Designing a minibinder against a bacterial DUF488 domain-containing protein

An aspartate on one helix of the target, a bacterial DUF488 domain-containing protein, offers its negative charge to arginines of a 69-residue minibinder. Beside it lie strands bearing leucines, with a basic patch and an acidic patch on helices nearby. All structures here are computer models, and every effect on binding is an estimate that no experiment has checked.

Target sequence: MAKAKKTAAKKAKPEAKRKSKKPSTLFTIGYELAKPDAVIAELKRAKVKLLVDTRAVAASRKPGFSKRQLAASLDENGIGYLHLQKLGTPDDGRQAARAGKLESLWKIYARHLTTHDAIEAMDELISIVKSGQTVCLLCFERDQACCHRSRIAEIVNERTGADVVDLVPALL

Starting binder: QLTEEAYERLARLIAILKAAGLSPDQIERRLAENYAGDDDDDQPDLYRIFSRGFSNLSPEERAFIRARL

Folding the sequences together gives this model.
Amino acid sequence: MAKAKKTAAKKAKPEAKRKSKKPSTLFTIGYELAKPDAVIAELKRAKVKLLVDTRAVAASRKPGFSKRQLAASLDENGIGYLHLQKLGTPDDGRQAARAGKLESLWKIYARHLTTHDAIEAMDELISIVKSGQTVCLLCFERDQACCHRSRIAEIVNERTGADVVDLVPALL
Amino acid sequence: QLTEEAYERLARLIAILKAAGLSPDQIERRLAENYAGDDDDDQPDLYRIFSRGFSNLSPEERAFIRARL
Repeated sequence: MAKAKKTAAKKAKPEAKRKSKKPSTLFTIGYELAKPDAVIAELKRAKVKLLVDTRAVAASRKPGFSKRQLAASLDENGIGYLHLQKLGTPDDGRQAARAGKLESLWKIYARHLTTHDAIEAMDELISIVKSGQTVCLLCFERDQACCHRSRIAEIVNERTGADVVDLVPALL
Repeated sequence: QLTEEAYERLARLIAILKAAGLSPDQIERRLAENYAGDDDDDQPDLYRIFSRGFSNLSPEERAFIRARL
């Protein structure tokens, strides 16, 4: 009489390996004292795919940095351009910055970030970063700590975990 | 009328926004804002076309955008 052997085949565990969340990187850059080529060189070195222009006023007297000129230069180098104007510092905040009143600037900017338009623009930026797009924020000031891009970068870090790296273009 | 380079630029941006999960309505608003405010009248490009508002796009331009939303 042959006894039927029970084969206890363990089911193979589902292979579906979930992608671990790795910190992405958010880049920032200021163009003060830099030529357009130097800015683009940093963007290319960092493999940036989208420059997010955070200026409230993108009509720059600095050659090559008006909205249209900058976007054209980026396109020639395969880099996208998106102007999130509502993340820009409002006029009274910009006047405070020019006057060296940094505490006033940060109070004004913090209030600005509670507006519907700024919240919508911030949420869209967060969605773009979460999608894995390599993004760099643009503003004027060379020193990130003196620019509203520092506040945006803090929020992106808090909401996405992305590490923040400030790119420093070659001087004129 | 947009150049071939301008259409490629537009397609790239739309693809980025779609991959980020923006809805068609969000993408349309963002495109309108992204290309607003420039006024160089002599060159056909995205800034000139969108400066007249989204509703003023040609049927070809609207079809291009809608096919990618």

At the start, the binder's first helix runs from the target's Asp75 across Leu82 and Leu50 to Ile128. Its second helix reaches the target's Glu120 and Glu124, while an acidic loop and the third helix meet the target's Lys67 and Arg68. Every substitution is made in the binder, and each round is compared with the baseline, the best design up to that point.

Round 1. What does Asn34Gln + Gln43Asn do? Result: The pair is predicted to be harmful and is dropped. The binder's Asn34, in helix 2, rests on the target's Leu82, hydrogen-bonds to the backbone of His83 and uses its own backbone to bond with Lys67. Position 43, in the loop, has no lasting contact. The variant cannot be placed reliably on the target. Glutamine's extra carbon may push the amide at 34 past its partner, though the two substitutions are not separated.

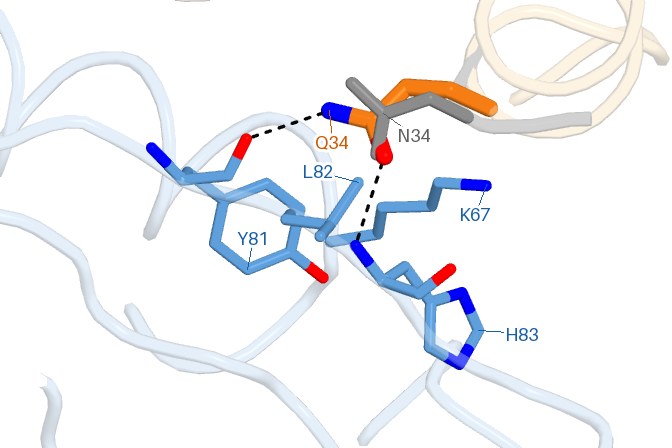
Asn34Gln, with the old side chain in gray, the new one in orange and the target's Lys67, Tyr81, Leu82 and His83 in blue. Throughout, dashed lines are the polar contacts of just the one model drawn; the description keeps to bonds found in a majority of the models.

Round 2. How does Arg12Leu + Ala19Arg compare? Result: It is predicted to be harmless but brings no gain, so the baseline stays. Both positions lie in helix 1. Leucine at 12 gives up the salt bridge to the target's Asp75, and the binder's Leu13 slips off the target's Leu82. Arginine at 19 only grazes the target's Ser131, as alanine did. The bridge from position 12 seems dispensable here, perhaps because the binder's Arg9 can also serve Asp75.

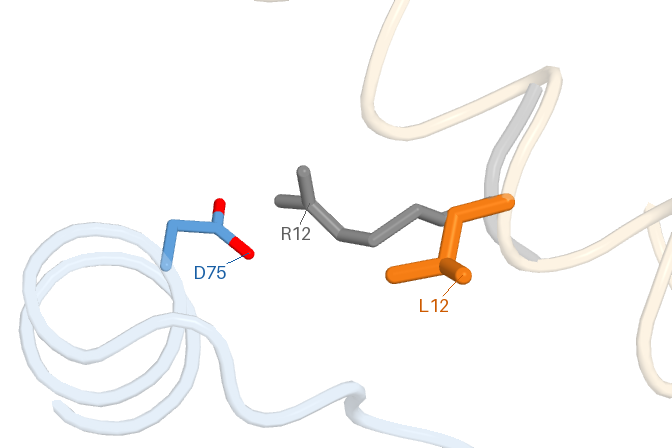
Arg12Leu beside the target's Asp75.

Round 3. What follows from Asp41Glu + Asn56Gly? Result: These loop substitutions are predicted to be helpful, and both enter the baseline. Asp41 has no regular partner, whereas the longer glutamate just reaches the target's Arg68, whose charge complements it. Position 56 makes no stable contact either way. So faint a touch explains little, and either substitution could be responsible.

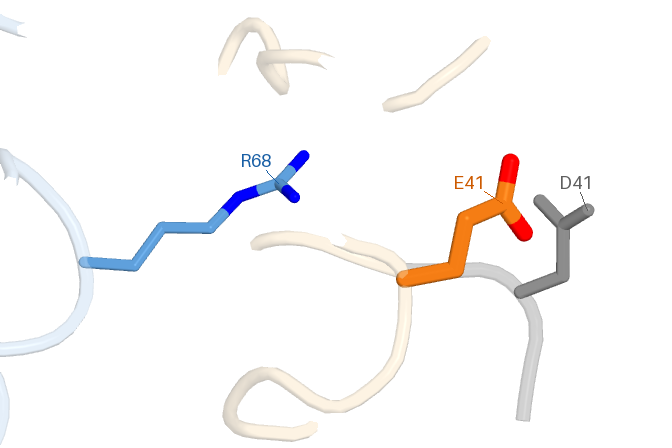
Asp41Glu near the target's Arg68.

Round 4. How does the binder take Gln26Met + Gly37Lys? Result: The prediction is strongly harmful, and neither is kept. Gln26, in helix 2, skims the target's Glu120 and Glu124, while Gly37 sits in the loop without a settled contact. The variant has no trustworthy binding position. Methionine removes a polar group beside the target's acids, and lysine adds positive charge to a loop that approaches a basic patch, so either could be at fault.

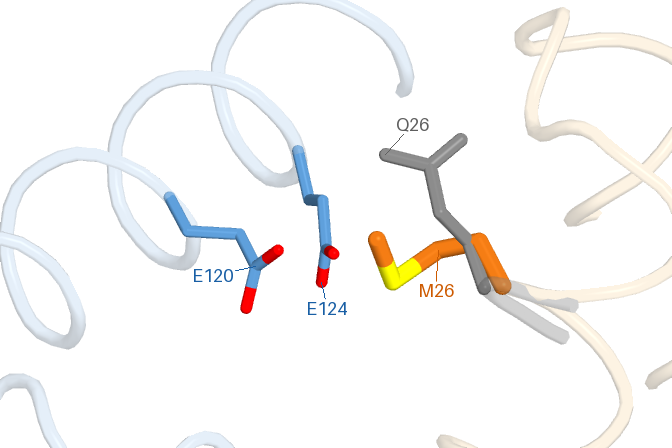
Gln26Met beside the target's Glu120 and Glu124.

Round 5. What comes of Leu17Met + Arg30Phe? Result: This combination is predicted to be very harmful and is discarded. Leu17, in helix 1, lightly touches the target's Leu82 and Ile128. Arg30, in helix 2, lies against the target's Leu82 and Leu84 and forms a salt bridge with Glu124. No dependable arrangement of the complex emerges afterward. Phenylalanine could cover the leucines but cannot pair with the acid, a plausible cause, although the methionine may contribute.

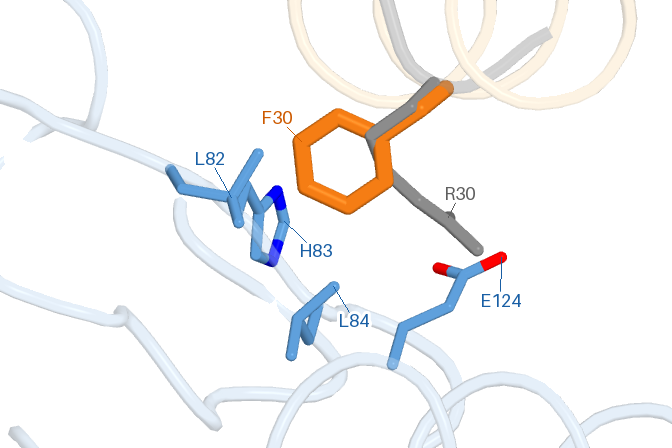
Arg30Phe, with the variant overlaid on the earlier design's pose, near the target's Leu82, His83, Leu84 and Glu124.

Round 6. What is the effect of Leu13Trp alone? Result: It is predicted to be severely harmful, and leucine stays. In this baseline Leu13, in helix 1, only brushes the target's Tyr81. With tryptophan, the model finds no convincing placement for the binder. The light contact apparently does not mean spare room: the large, rigid ring probably crowds the target's strand or the binder's own helices.

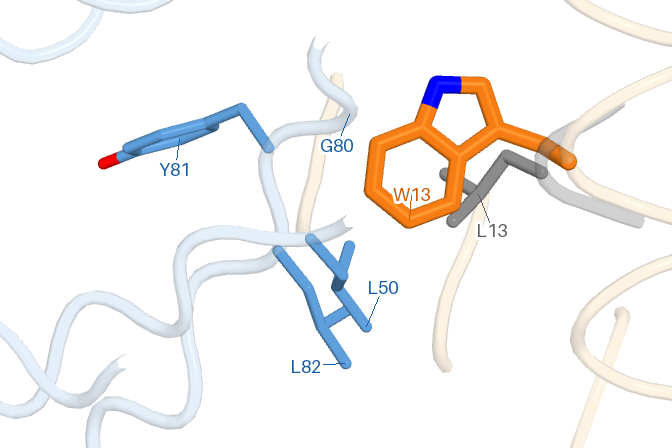
Leu13Trp near the target's Leu50, Gly80, Tyr81 and Leu82.

Round 7. Where does Ile16Met + Arg30Pro lead? Result: Both are rejected, since together they are predicted to be very harmful. Ile16, in helix 1, sits against the target's Leu50, and Arg30 still spans the target's Leu82, Leu84 and Glu124. The variant's position on the target is uncertain. As in round 5, the charge at 30 is gone, and proline is also likely to distort helix 2. The share owed to methionine is unknown.

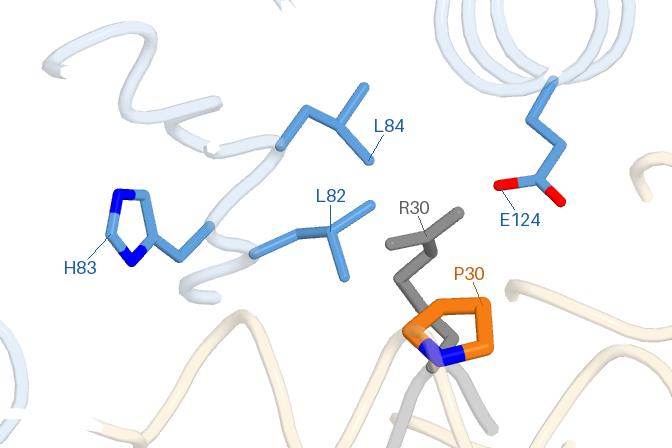
Arg30Pro, with the variant superimposed on the earlier design's pose, near the target's Leu82, His83, Leu84 and Glu124.

Round 8. How does Ala6Glu + Ala19Leu + Phe64Trp fare? Result: The trio is predicted to be harmful, leaving the baseline unchanged. Leucine at 19 keeps alanine's faint touch on the target's Ser131 and adds another on Gln133. Position 6 in helix 1 and position 64 in helix 4 hold no persistent contact before or after. The contacts do not account for the decline.

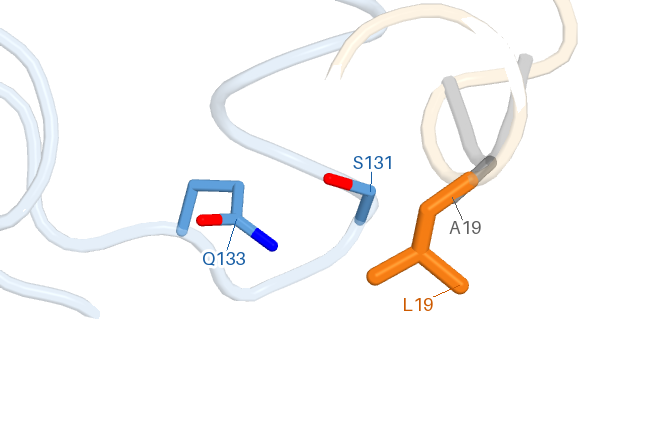
Ala19Leu beside the target's Ser131 and Gln133.

Round 9. What happens with Glu8Arg + Ile49Ala? Result: The pair is predicted to be helpful and is carried forward. Glu8, in helix 1, has no partner, but arginine there forms a salt bridge with the target's Asp75. Position 49, in helix 3, stays out of contact. Elsewhere, the binder's Arg12, Leu17 and Arg30 settle against the target's Gly78, Ile128 and Glu124, respectively. Trading a like charge for an opposite one near Asp75 is the likeliest explanation, though the alanine is not tested separately.

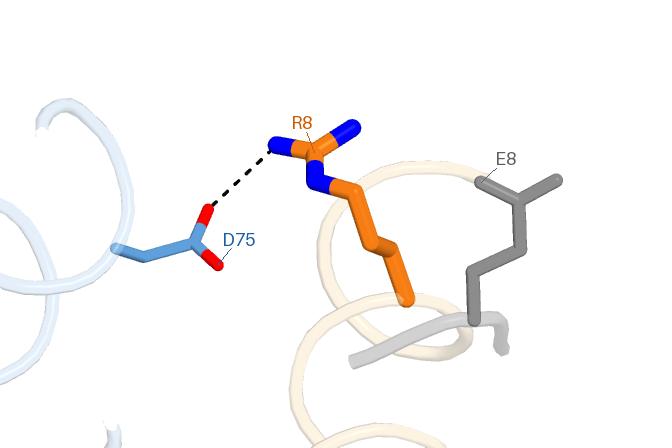
Glu8Arg beside the target's Asp75.

Round 10. What does Ile16Asn do by itself? Result: The substitution is predicted to be highly harmful, so isoleucine remains. Ile16 nestles against the target's Leu50 and Gln133. Asparagine still touches Gln133 and gains a backbone hydrogen bond to it, but leaves Leu50, and the binder's Leu17 loses the target's Ile128. The new bond apparently cannot repay the loss of nonpolar contact.

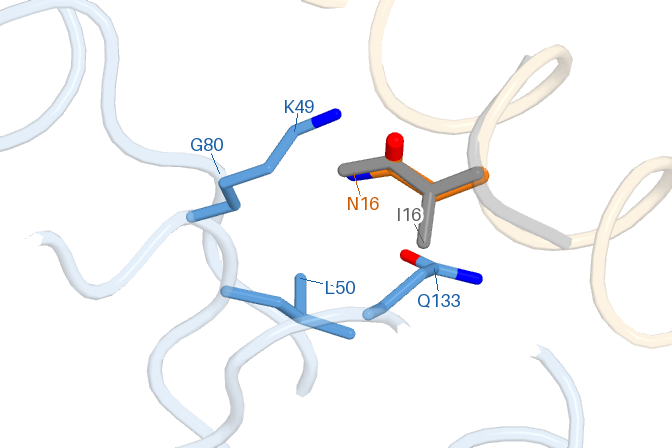
Ile16Asn among the target's Lys49, Leu50, Gly80 and Gln133.

Round 11. What about Ser51Ala + Arg52Gly? Result: A harmful effect is predicted, and the pair is set aside. Neither of these helix 3 positions holds on to the target before or after, so the contacts offer no explanation. Glycine may loosen the helix, which carries the binder's interface residue Tyr47.

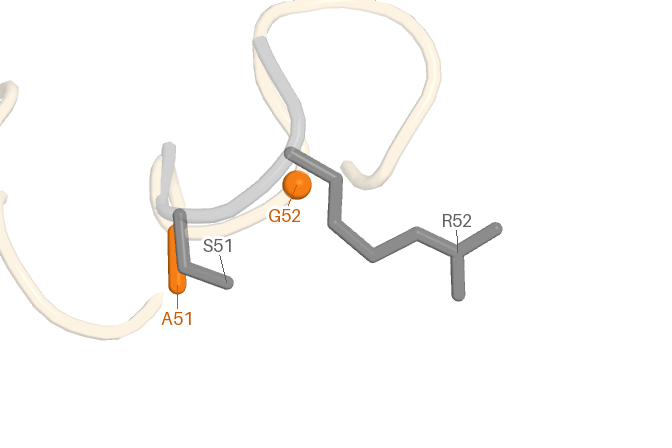
Ser51Ala + Arg52Gly, with no target residue near enough to draw.

Round 12. How does Ala19Leu + Glu28Ile + Gly37Ala turn out? Result: This set is predicted to be helpful and becomes the baseline. Where alanine grazed the target's Ser131 and Gln133, Leu19 now lies firmly against Gln133. The binder's Ile16 gains a backbone hydrogen bond to that glutamine, while its Ala36 loses one to the target's Lys67. Positions 28, in helix 2, and 37, in the loop, remain without contacts. Leucine's added surface may help, but it also appears in the harmful set of round 8, so the accompanying substitutions or the changed baseline must matter.

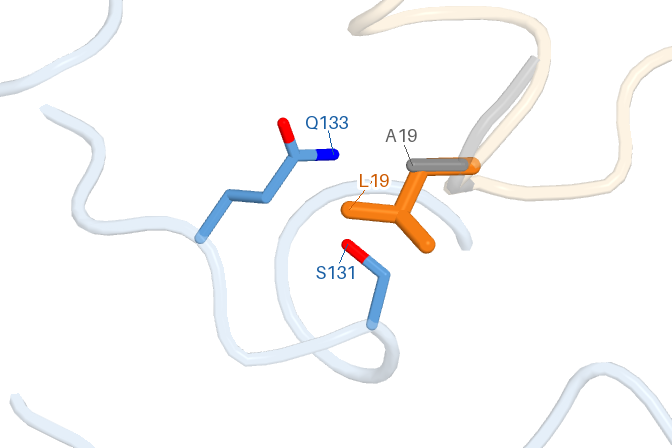
Ala19Leu next to the target's Ser131 and Gln133.

Round 13. What does Arg12Ala + Gln26Glu bring? Result: Predicted to be very harmful, it is not adopted. Arg12 bridges to the target's Asp75 and leans on Gly78, while Gln26 skims the target's Glu124. The variant has no reliable docked position. Since round 2 tolerates leucine at 12, the lost bridge alone is a doubtful explanation. Alanine may be too small, or glutamate at 26 may be repelled by the target's acidic patch.

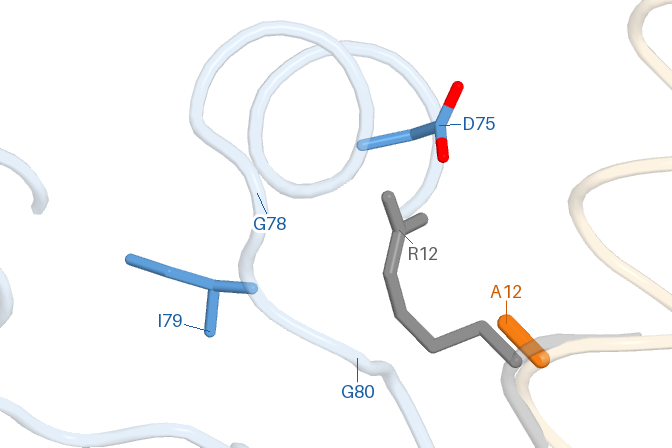
Arg12Ala near the target's Asp75, Gly78, Ile79 and Gly80.

Round 14. What difference does Tyr7Arg make? Result: It is predicted to be harmless, with essentially no change, and is not kept. Neither side chain at this helix 1 position engages the target. The binder's Arg9 gains contact with the target's Ala71, but its Glu5 comes close to the like-charged Asp75, and these shifts may cancel.

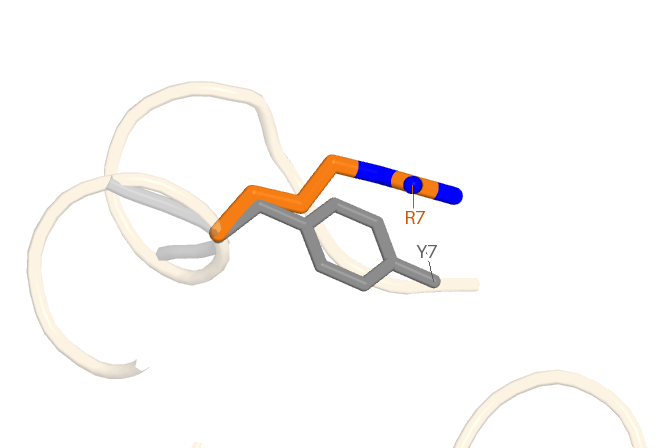
Tyr7Arg, with no target residue close enough to show.

Round 15. What results from Leu19Asn + Arg29Asn? Result: The predicted effect is strongly harmful, and the baseline stands. Asparagine at 19 trades leucine's contact with the target's Gln133 for a slight touch on Ser131, and the binder's Ile16 loses its backbone bond to Gln133. In helix 2, asparagine at 29 cannot replace arginine's salt bridge to the target's Glu120. Earlier baselines manage with only alanine at 19, which casts suspicion on the lost bridge without isolating it.

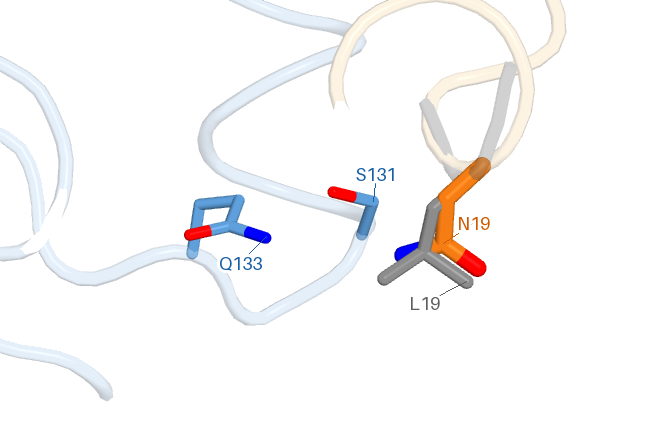
Leu19Asn beside the target's Ser131 and Gln133.

Round 16. How does Leu13Met + Asp40Gln + Tyr47Gln perform? Result: The three together are predicted to be severely harmful and are dropped. Methionine at 13 keeps leucine's present contact with the target's Leu82 and adds Tyr81. In the loop, position 40 moves from the target's Arg68 to Ala59, and in helix 3, glutamine loses the hold Tyr47 has on the target's Lys67 and Arg68. Taking both an acid and an aromatic ring from this basic patch is the probable cost, though no single substitution can be blamed.

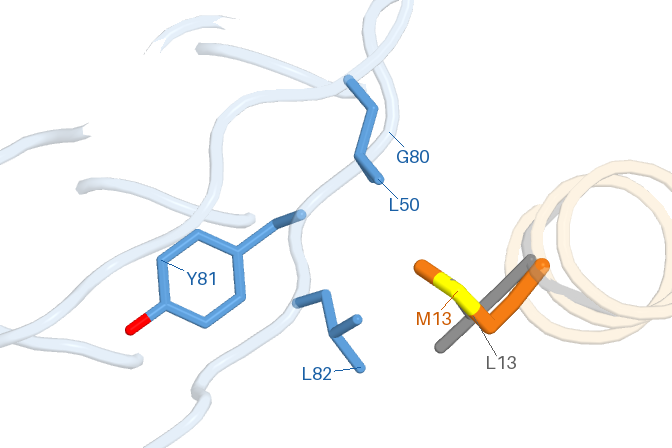
Leu13Met near the target's Leu50, Gly80, Tyr81 and Leu82.

Round 17. What does Asp42Pro change? Result: Proline is predicted to be helpful and is kept. Neither residue at this loop position has a sustained contact with the target, so direct contacts do not explain the gain. Proline restricts the backbone and may steady the loop in a shape suited to the target.

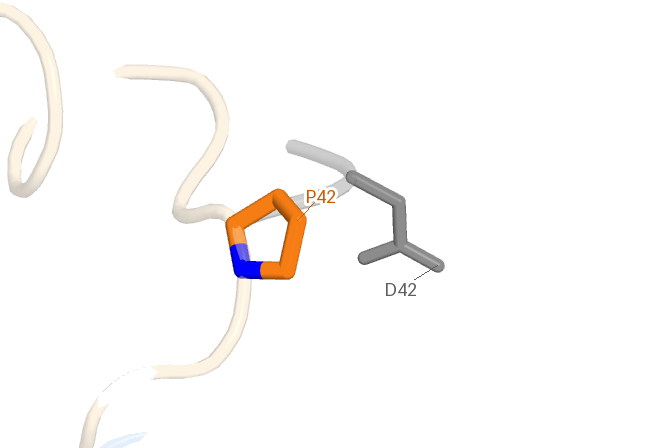
Asp42Pro, with the old binder overlaid on the new pose and no target residue near enough to draw.

The design from round 17 is the best overall. It carries Glu8Arg + Ala19Leu + Glu28Ile + Gly37Ala + Asp41Glu + Asp42Pro + Ile49Ala + Asn56Gly, is predicted to be far better than the start, and has a confidently modeled interface.

Final binder: QLTEEAYRRLARLIAILKLAGLSPDQIIRRLAENYAADDDEPQPDLYRAFSRGFSGLSPEERAFIRARL

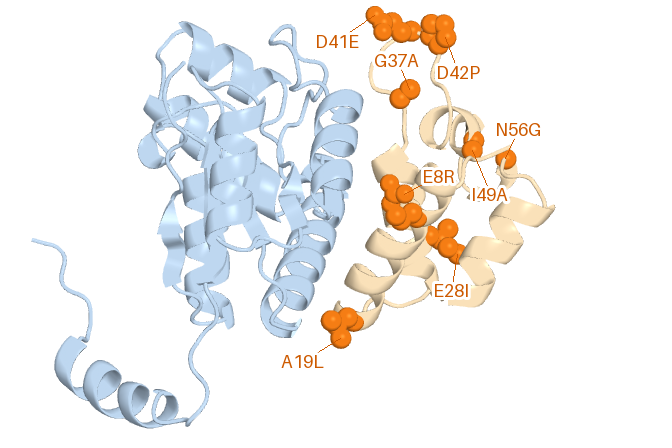
The whole final complex, with the target in pale blue, the binder in pale orange and side chains that differ from the start as orange spheres.

The predictions favor a binder with a nonpolar center and matching charges around it. In helix 1, binder positions 13, 16 and 17 suit medium-sized aliphatic side chains that cover the target's Leu82, Leu50 and Ile128, with Leu19 resting on Gln133. Arginines at binder positions 8, 9 and 12 surround the target's Asp75, although position 12 tolerates leucine in one pairing. Helix 2 offers Arg29 and Arg30 to the target's Glu120 and Glu124, and the short amide of Asn34 to the backbone of the target's Tyr81 and His83. The target's Lys67 and Arg68 are best met by the binder's Tyr47 and an acidic loop with proline at 42.

The clearest things to avoid are a bulky ring at binder position 13 and a small polar residue at 16, each predicted to be very harmful alone. On weaker evidence from combined substitutions, the predictions also disfavor removing the arginine at 29 or 30, placing an acid at 26 or a lysine at 37, lengthening Asn34 and giving up Tyr47.